Student: The target is a cupin domain-containing protein from Paracoccaceae: MTRRDGTPLEPSDASVPTVEDPVPDVPGAVIDAAAAPHLSGGSYPPPHDAVTTRRSWIRLGAAAGLTRLGVNLVTIAPGGFSSLRHWHTGVDEFLIMRAGELTLVEDEAETPMRPGDCAAFPAGNGIGHHLRNDTDAPAVFLVMSDTNERDTCHYPDVDLVAHVDGARRWYRLRDGTVIKEF

The starting design is a 71-residue minibinder: MSEDADEEIDRQYLEGLGRFVKVQLEKIEELSEMEGLSEEAKERYIQLHARRVKVAVLDFERGEHRSPDRI

Predicted structure:
């Protein structure tokens, strides 16, 4: 891998800054991640509300003014999960590990993920996924997705389905019963 | 009491949103007074920071910030 001018990358050039690093004082495109909203937990309906109690994240895409691309910097504390295991009909997802180690859990596979490793989940592939922190240290990944006005999120391990249709977002049981509207 | 999780994540977002908006407004003020940029460049950069405020507010209003699966 080389710099834009063809010079090979030095190890210091490959360093990935954390959210705590100073940002350059420039007039526009650089995002001050420390000033962006920081969130923890999540809003799965009961009984799934405890799944993400060890997750925190920064909504970088929204903070950057992006409307067609979601971008989040996510931290998973030891023993935590990124989400319920899930897949989307209408959304592509891509992630890159930034720090620590996580286990990528798919239908029948578990794969260790270390800094620099990437995973991608095309819309509609039907393979449920999430990340689990099996270590005693925090782990960090950057995740990106496109946006879609129409999407269904399936959760293979639990009786839950999520829908997006334009501005409407809701959770239902598999039998169709709506249990939470956003 | 399912509102408790929504209320907490909304509270977290609103606390951060206030600080975020302040930073964007400070950048807009700085850009408006900045020497060495054309008026056209100033306008484009000011619009970028205004867009960041708009998109963050819409993120909150639409509940997109609440879902761990919404990226």
């Amino acid at each position: 891998m080389t710099r834009r001018d063809g010079t090979p990358l030095e190890p210091s050039d490959a360093s990935v800054p954390t959210v705590e690093d100073p940002v350059p004082d420039v007039p526009g495109a650089v995002i001050d991640a420390a000033a962006a909203p920081h969130l923890s937990g999540g809003s799965y309906p009961p009984p799934h509300d405890a799944v993400t109690t060890r997750r925190s994240w920064i909504r970088l895409g929204a903070a950057a003014g992006l409307t067609r691309l979601g971008v989040n910097l996510v931290t998973i504390a030891p023993g935590g999960f990124s989400s319920l295991r899930h897949w989307h009909t209408g959304v592509d997802e891509f992630l890159i590990m930034r720090a620590g180690e996580l286990t990528l859990v798919e239908d029948e596979a578990e794969t260790p993920m270390r800094p620099g490793d990437c995973a991608a989940f095309p819309a509609g592939n039907g393979i449920g996924h999430h990340l689990r922190n099996d270590t005693d240290a925090p782990a960090v990944f950057l995740v990106m997705s496109d946006t879609n006005e129409r999407d269904t999120c399936h959760y293979p391990d639990v009786d839950l389905v999520a829908h997006v249709d334009g501005a409407r977002r809701w959770y239902r049981l598999r039998d169709g019963t709506v249990i939470k509207e956003f | 009491m399912s509102e408790d999780a929504d209320e907490e994540i909304d509270r977290q977002y609103l606390e951060g949103l206030g600080r975020f908006v302040k930073v964007q407004l400070e950048k807009i003020e700085e850009l408006s007074e900045m020497e060495g940029l054309s008026e056209e460049a100033k306008e484009r950069y000011i619009q970028l920071h205004a867009r960041r405020v708009k998109v963050a507010v819409l993120d909150f209003e639409r509940g997109e910030h609440r879902s761990p699966d919404r990226i």

How does it sit on the target?

Tutor: All the structures and binding effects we discuss are computed, not measured in a laboratory. The binder has two helices and a tail. Its first helix lies along the target's Pro37 to Ser43, and its second crosses the target's Gly28 and Ala62 to Thr67. The tail reaches among the target's strands, near His86, Val143 and Tyr155.

Student: In the opening round, does predicted binding go down after p.Phe20Val?

Tutor: No, it stays level. Phe20, in the first helix, rests against the target's Pro37 and Ala63, which the smaller valine only grazes. Meanwhile, binder Arg19 gains hydrogen bonds to the target backbone at Ala34 and Ala36, perhaps compensating. The starting design stays.

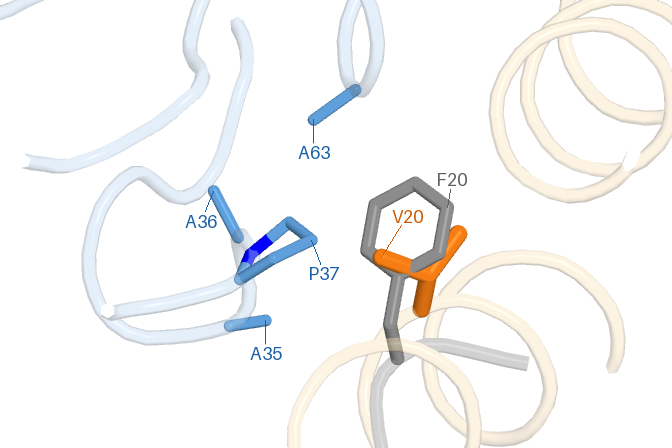
The p.Phe20Val edit near target Ala35, Ala36, Pro37 and Ala63, with the old side chain gray, the new one orange and target residues blue. Only one of the repeated predictions is pictured each time, with dashes for its possible hydrogen bonds; the description keeps to bonds found in a majority of the models.

Student: Does p.Tyr13Trp show enhanced predicted affinity over the best design so far?

Tutor: No, it is diminished, so the edit is dropped. Tryptophan keeps this first-helix position's packing against target Pro37 and Leu39 and adds Arg59. Those contacts don't explain the decline.

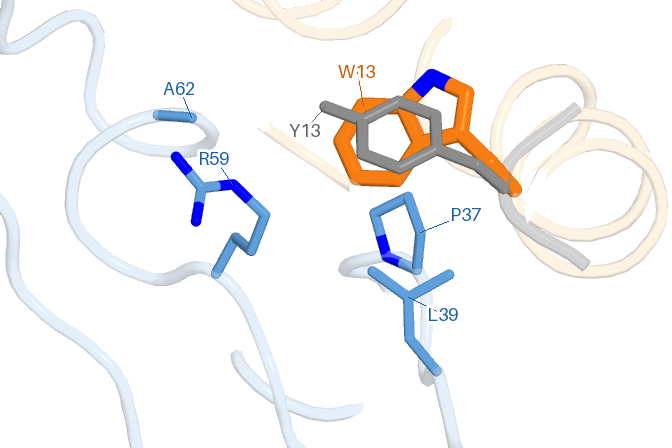
The p.Tyr13Trp edit with target Pro37, Leu39, Arg59 and Ala62.

Student: Can p.Gln47Ala be regarded as beneficial for engaging the target?

Tutor: No, it is predicted to be inconsequential and is not kept. Neither side chain at this second-helix position makes steady contact with the target, so there is probably little to gain or lose.

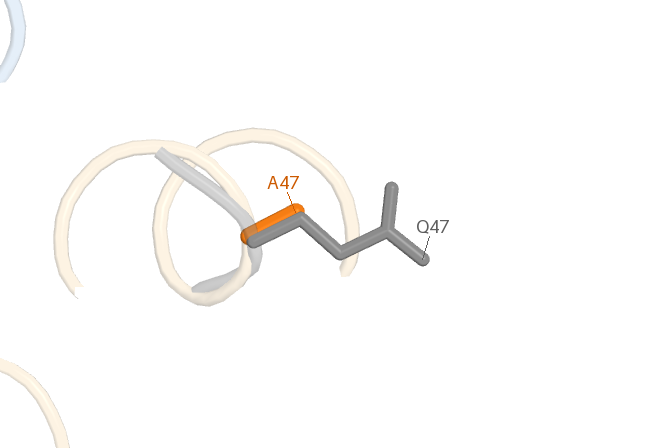
The p.Gln47Ala edit, with no target residue close enough to draw.

Student: After p.Arg66Glu, does modelled binding fall?

Tutor: Yes, sharply, so arginine stays. In the tail, Arg66 only brushes target Gly42, Ser43 and Phe182. The glutamate variant makes a backbone hydrogen bond to Ser43 and packs against Phe182, but binder Asp69 loses its hydrogen bond to target Tyr44 and its packing against Tyr155. Reversing the charge may unsettle the tail farther along.

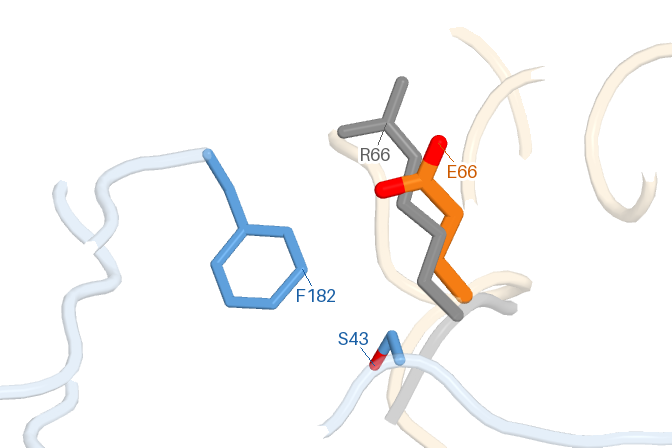
The p.Arg66Glu edit beside target Ser43 and Phe182.

Student: Is computed affinity enhanced by p.Leu31Phe/p.His49Leu/p.His65Asp?

Tutor: No, it is greatly diminished, and the set is discarded. Originally, binder Leu31 leans on target Pro27, His49 skims Pro27 and Gly28, and His65 skims Leu39, Trp57 and Arg59. The variant has no reliable modelled placement, so we can't read its contacts or blame one edit.

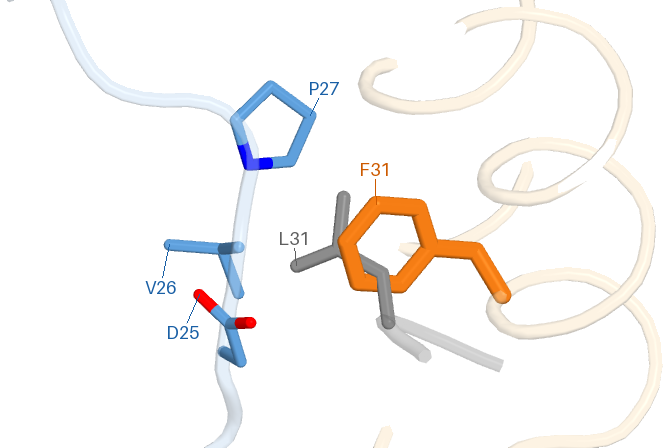
The p.Leu31Phe edit near target Asp25, Val26 and Pro27.

Student: Would p.Leu48Arg/p.Arg66Met/p.Ser67Gln benefit engagement?

Tutor: No, the prediction is detrimental, and none is kept. Arg48 lies against target Gly28 as leucine does. In the tail, Met66 packs against target Ser43 and Phe182, while Gln67 gives up serine's contact with Phe182. Binder Arg52 also loses its hydrogen bond to the backbone of target Ala29. The cost could come from either the second helix or the tail.

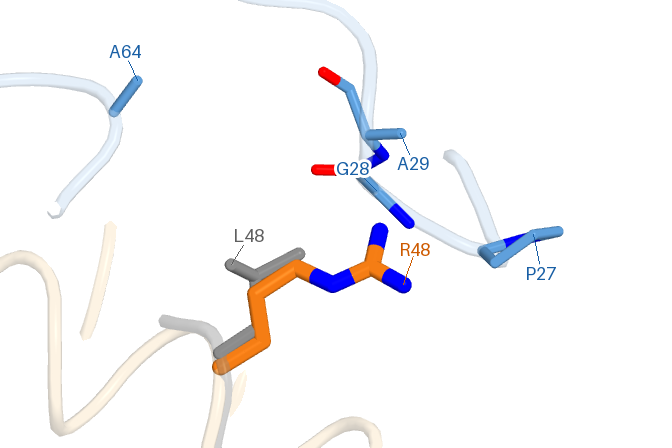
The p.Leu48Arg edit with target Pro27, Gly28, Ala29 and Ala64.

Student: Does predicted binding drop with p.Ile9Asp/p.Arg62Tyr/p.Asp69Gln?

Tutor: Yes, a long way, so we still hold the starting design. Asp9 loses isoleucine's contact with target Gly42, and Tyr62 loses arginine's faint contact with target Arg169. Binder Asp69 hydrogen-bonds to target Tyr44 and Tyr155 and packs against His86, whereas Gln69 makes only glancing contacts. Binder Gln12 also loses its bonds to target Ser40. Carboxylates accept hydrogen bonds well from tyrosine hydroxyls, making Asp69 a plausible anchor, though its role isn't isolated.

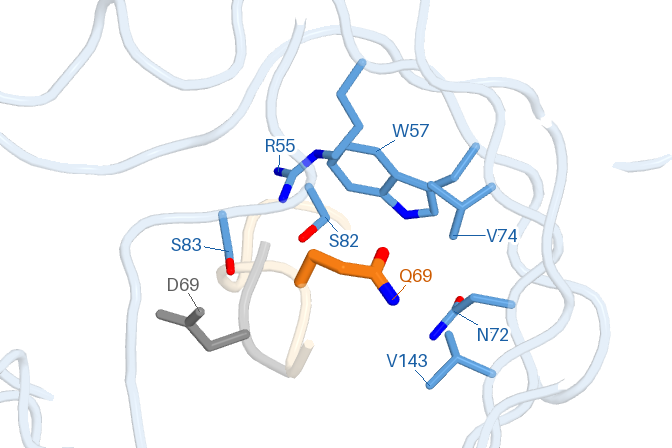
The p.Asp69Gln edit among target Arg55, Trp57, Asn72, Ser83 and Val143.

Student: Does p.Glu3Ser/p.Ile9Leu/p.Phe20Val enhance predicted affinity?

Tutor: Yes, and this becomes the best design so far. Binder position 3 has no steady target contact either way, and Val20 keeps Pro37 but loses Ala63 on the target. Where Ile9 packs only against target Gly42, Leu9 also reaches Leu39 and Trp57. Leucine branches farther from the backbone, which may suit that hydrophobic patch, and it generally favors helices. It is a likely contributor, since p.Phe20Val alone is neutral, but the credit belongs to the set.

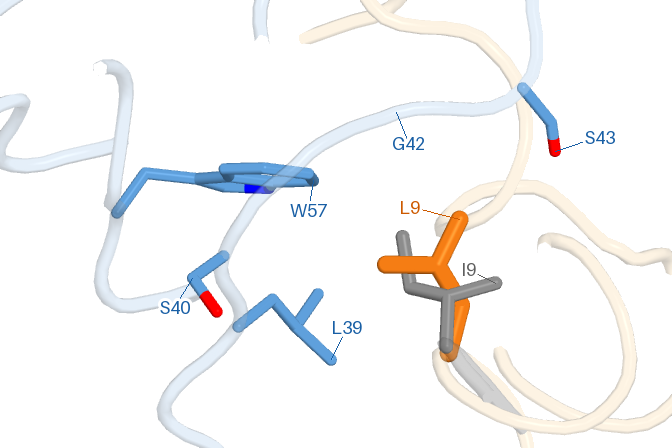
The p.Ile9Leu edit with target Leu39, Gly42, Ser43 and Trp57.

Student: With those three carried forward, is p.Val55His beneficial?

Tutor: No, it is modelled as detrimental, and valine stays. From the second helix, Val55 fits against target Ala62, Gly65 and Thr67. Histidine loses Ala62, and nearby binder Arg51 loses its hydrogen bonds to Gly65 and Thr67. A larger, polar ring probably fits this close approach poorly.

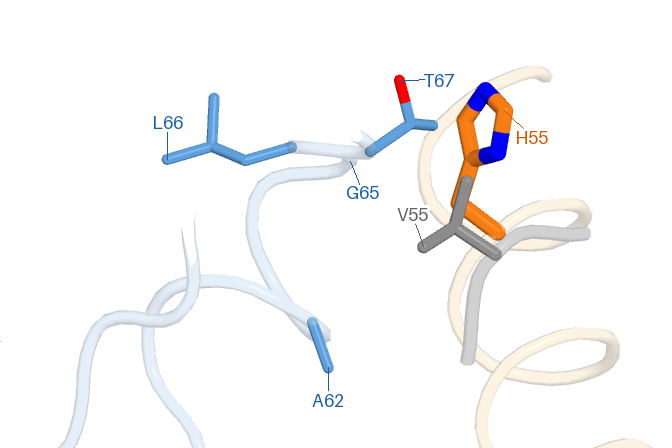
The p.Val55His edit against target Ala62, Gly65, Leu66 and Thr67.

Student: Does computed binding go down after p.Gly36Asn/p.Arg66Asp/p.Ile71Val?

Tutor: Yes, so the set is dropped. Binder loop position 36 merely trades a light touch on target Val23 for one on Pro24. Asp66 loses the backbone hydrogen bond that Arg66 now makes to target Ser43. Binder Ile71 nestles against target Gly70 to Asn72 and Val143 to Ser145, while the shorter valine only grazes Val143. Lost packing and another acid at position 66 could both matter.

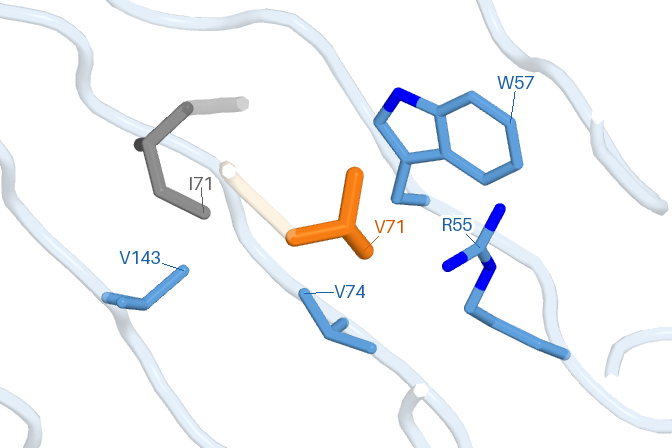
The p.Ile71Val edit near target Arg55, Trp57, Val74 and Val143, with the old binder laid onto the new pose.

Student: Does p.Asp4Glu/p.Arg51His/p.Ile71Phe show enhanced modelled affinity?

Tutor: No, it is comparable, and the set is not adopted. Binder position 4 still lacks steady contact. His51 keeps arginine's hydrogen bond to the backbone of target Gly65 but loses the one to Thr67. Phe71 finds different packing, against target Ser82, Phe141 and Val143, suggesting that the tail's end can accommodate a larger hydrophobic group.

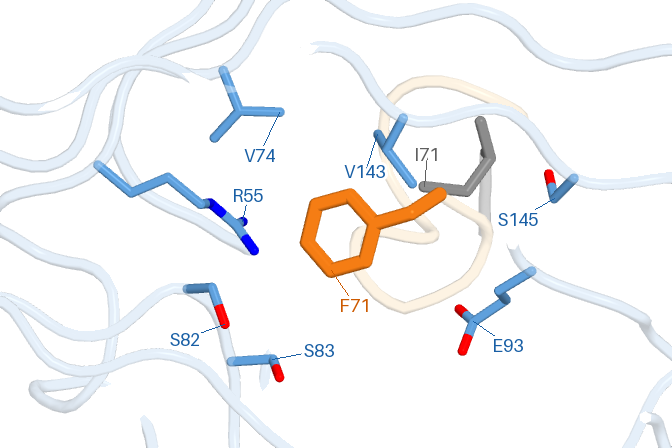
The p.Ile71Phe edit among target Arg55, Ser82, Glu93, Val143 and Ser145.

Student: Can p.Tyr13Glu be considered beneficial?

Tutor: No, it is inconsequential in the prediction, so tyrosine stays. Glutamate keeps the packing against target Pro37 and Arg59, loses Leu39, and forms a salt bridge with Arg59. Charge pairing may make up for the missing ring.

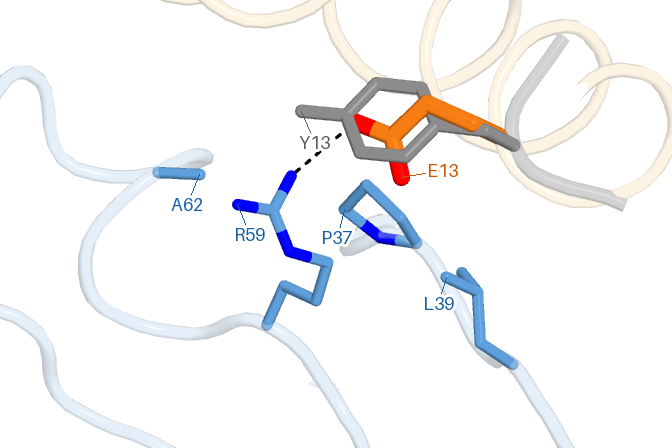
The p.Tyr13Glu edit with target Pro37, Leu39, Arg59 and Ala62.

Student: After p.Gly63Arg, does predicted binding decline?

Tutor: No, it goes up instead, and the edit joins the best design so far. Gly63, just past the second helix, hardly reaches target Phe182. Arginine packs against it, and binder Ser67 gains contact there too. Arginine's long chain and flat, charged tip suit aromatic rings, and replacing glycine may also steady the loop.

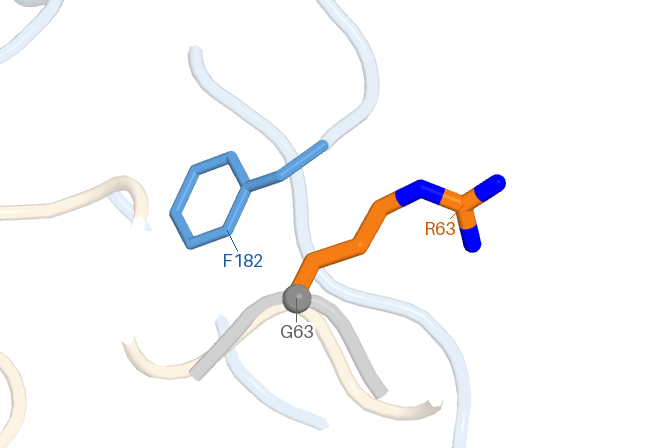
The p.Gly63Arg edit beside target Phe182.

Student: Is expected affinity enhanced by p.Leu9Ala?

Tutor: No, it is diminished, and leucine stays. Leu9 now packs against target Leu39 and Gly42, whereas alanine scarcely reaches Leu39. Several tail contacts also disappear. This single edit supports the idea that position 9 needs hydrophobic reach.

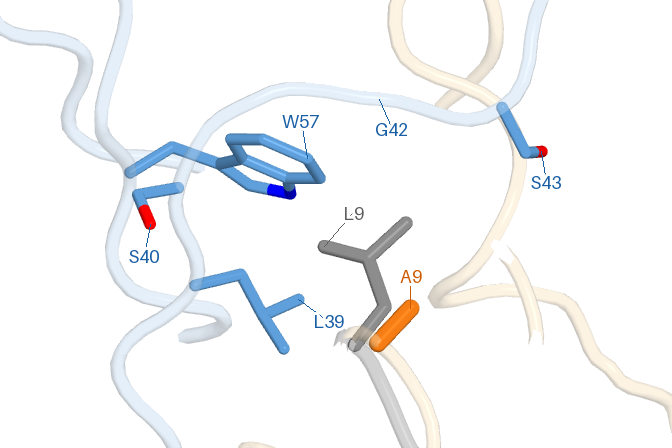
The p.Leu9Ala edit with target Leu39, Gly42, Ser43 and Trp57.

Student: Is p.Val21Ala/p.Glu43Ala/p.Tyr45Phe good for engagement?

Tutor: No, it is predicted to be detrimental and is set aside. Binder positions 21 and 43 have no steady target contact before or after. Phe45 keeps tyrosine's packing against target Gly28 and adds Pro27, so the contacts leave the decline unexplained.

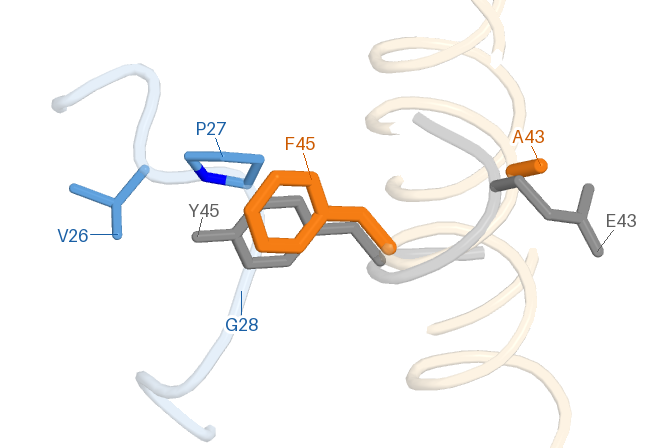
The p.Tyr45Phe and p.Glu43Ala edits near target Val26, Pro27 and Gly28.

Student: Does modelled binding weaken with p.Tyr45Leu/p.Arg52Gln/p.Arg70Tyr?

Tutor: Yes, greatly, and all three are rejected. Leu45 loses the packing against target Gly28. Gln52 lacks arginine's hydrogen bonds to the target backbone at Gly28 and Ala29. In the tail, Tyr70 gives up a salt bridge with target Asp151 and packing against Val164. Neither replacement has arginine's charge, but the losses can't be weighed separately.

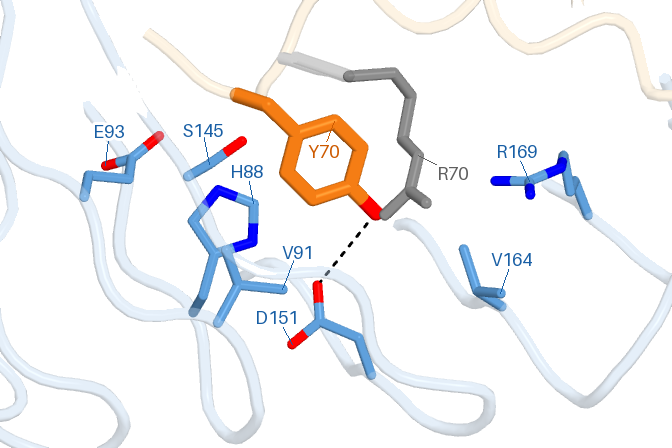
The p.Arg70Tyr edit among target Glu93, Asp151, Val164 and Arg169.

Student: Does p.Arg62Ile enhance computed affinity?

Tutor: No, it diminishes it, so arginine stays. At the end of the second helix, both residues make a backbone hydrogen bond to target Arg169. Isoleucine removes a close pairing of positive charges, but also loses the packing against Arg169, and binder Leu9 slips off target Leu39. The lost contacts may outweigh any relief from repulsion.

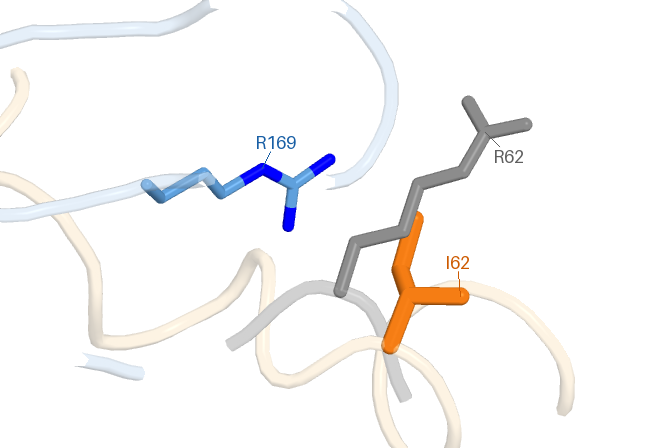
The p.Arg62Ile edit beside target Arg169.

Student: Can p.Asp6Glu/p.Gln12Phe/p.Arg52Gln be regarded as beneficial?

Tutor: No, it is predicted to be severely detrimental and is not kept. Beforehand, binder Asp6 pairs with target Ser43 and Lys180, Gln12 hydrogen-bonds to Ser40, and Arg52 bonds to the Gly28 and Ala29 backbone. The variant cannot be placed with confidence, so its contacts are unknown. Both sets containing p.Arg52Gln fare very badly, which casts suspicion on that edit without isolating it.

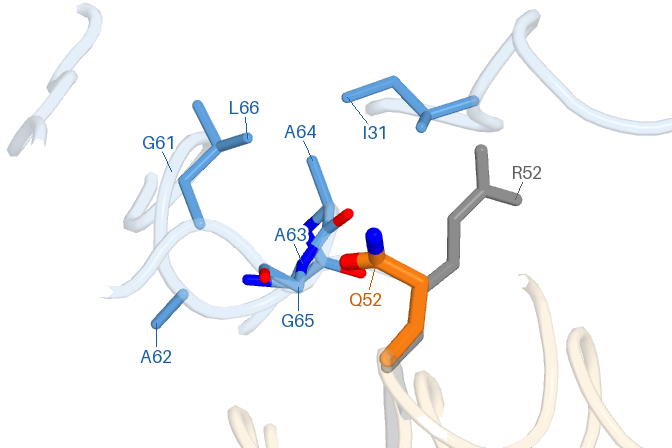
The p.Arg52Gln edit near target Ile31 and Gly61 to Leu66, with the variant laid onto the earlier design's pose.

Student: Which design is best overall?

Tutor: The one carrying p.Glu3Ser/p.Ile9Leu/p.Phe20Val/p.Gly63Arg. Its predicted binding is far better than the starting design's, and its interface is modelled with confidence.

Its sequence is: MSSDADEELDRQYLEGLGRVVKVQLEKIEELSEMEGLSEEAKERYIQLHARRVKVAVLDFERREHRSPDRI

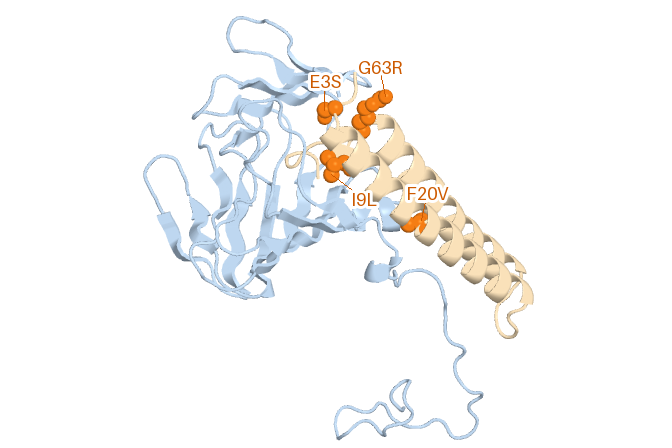
The whole final complex, with the target pale blue, the binder pale orange and side chains that differ from the start as orange spheres.

Student: What does this target want from a binder?

Tutor: The predictions favor leucine at binder position 9 against target Leu39, compact valine at 55 against Ala62 to Thr67, and arginines at 62 and 63 against Arg169 and Phe182. Single edits support each of these.

With less certainty, since these change only in sets, they favor keeping the polar anchors: binder Asp6 for target Ser43 and Lys180, Gln12 for Ser40, Arg52 for the Gly28 and Ala29 backbone, Asp69 for Tyr44 and Tyr155, and Arg70 for Asp151. A sizeable hydrophobic residue at binder position 71 appears to suit target Val143.

Within the binder, position 13 tolerates tyrosine or glutamate, 20 tolerates valine, and 47 tolerates alanine. The predictions argue against alanine at 9, tryptophan at 13, histidine at 55, isoleucine at 62 and, especially, glutamate at 66. They favor preserving the surrounding interface too, because a new contact can come with losses elsewhere.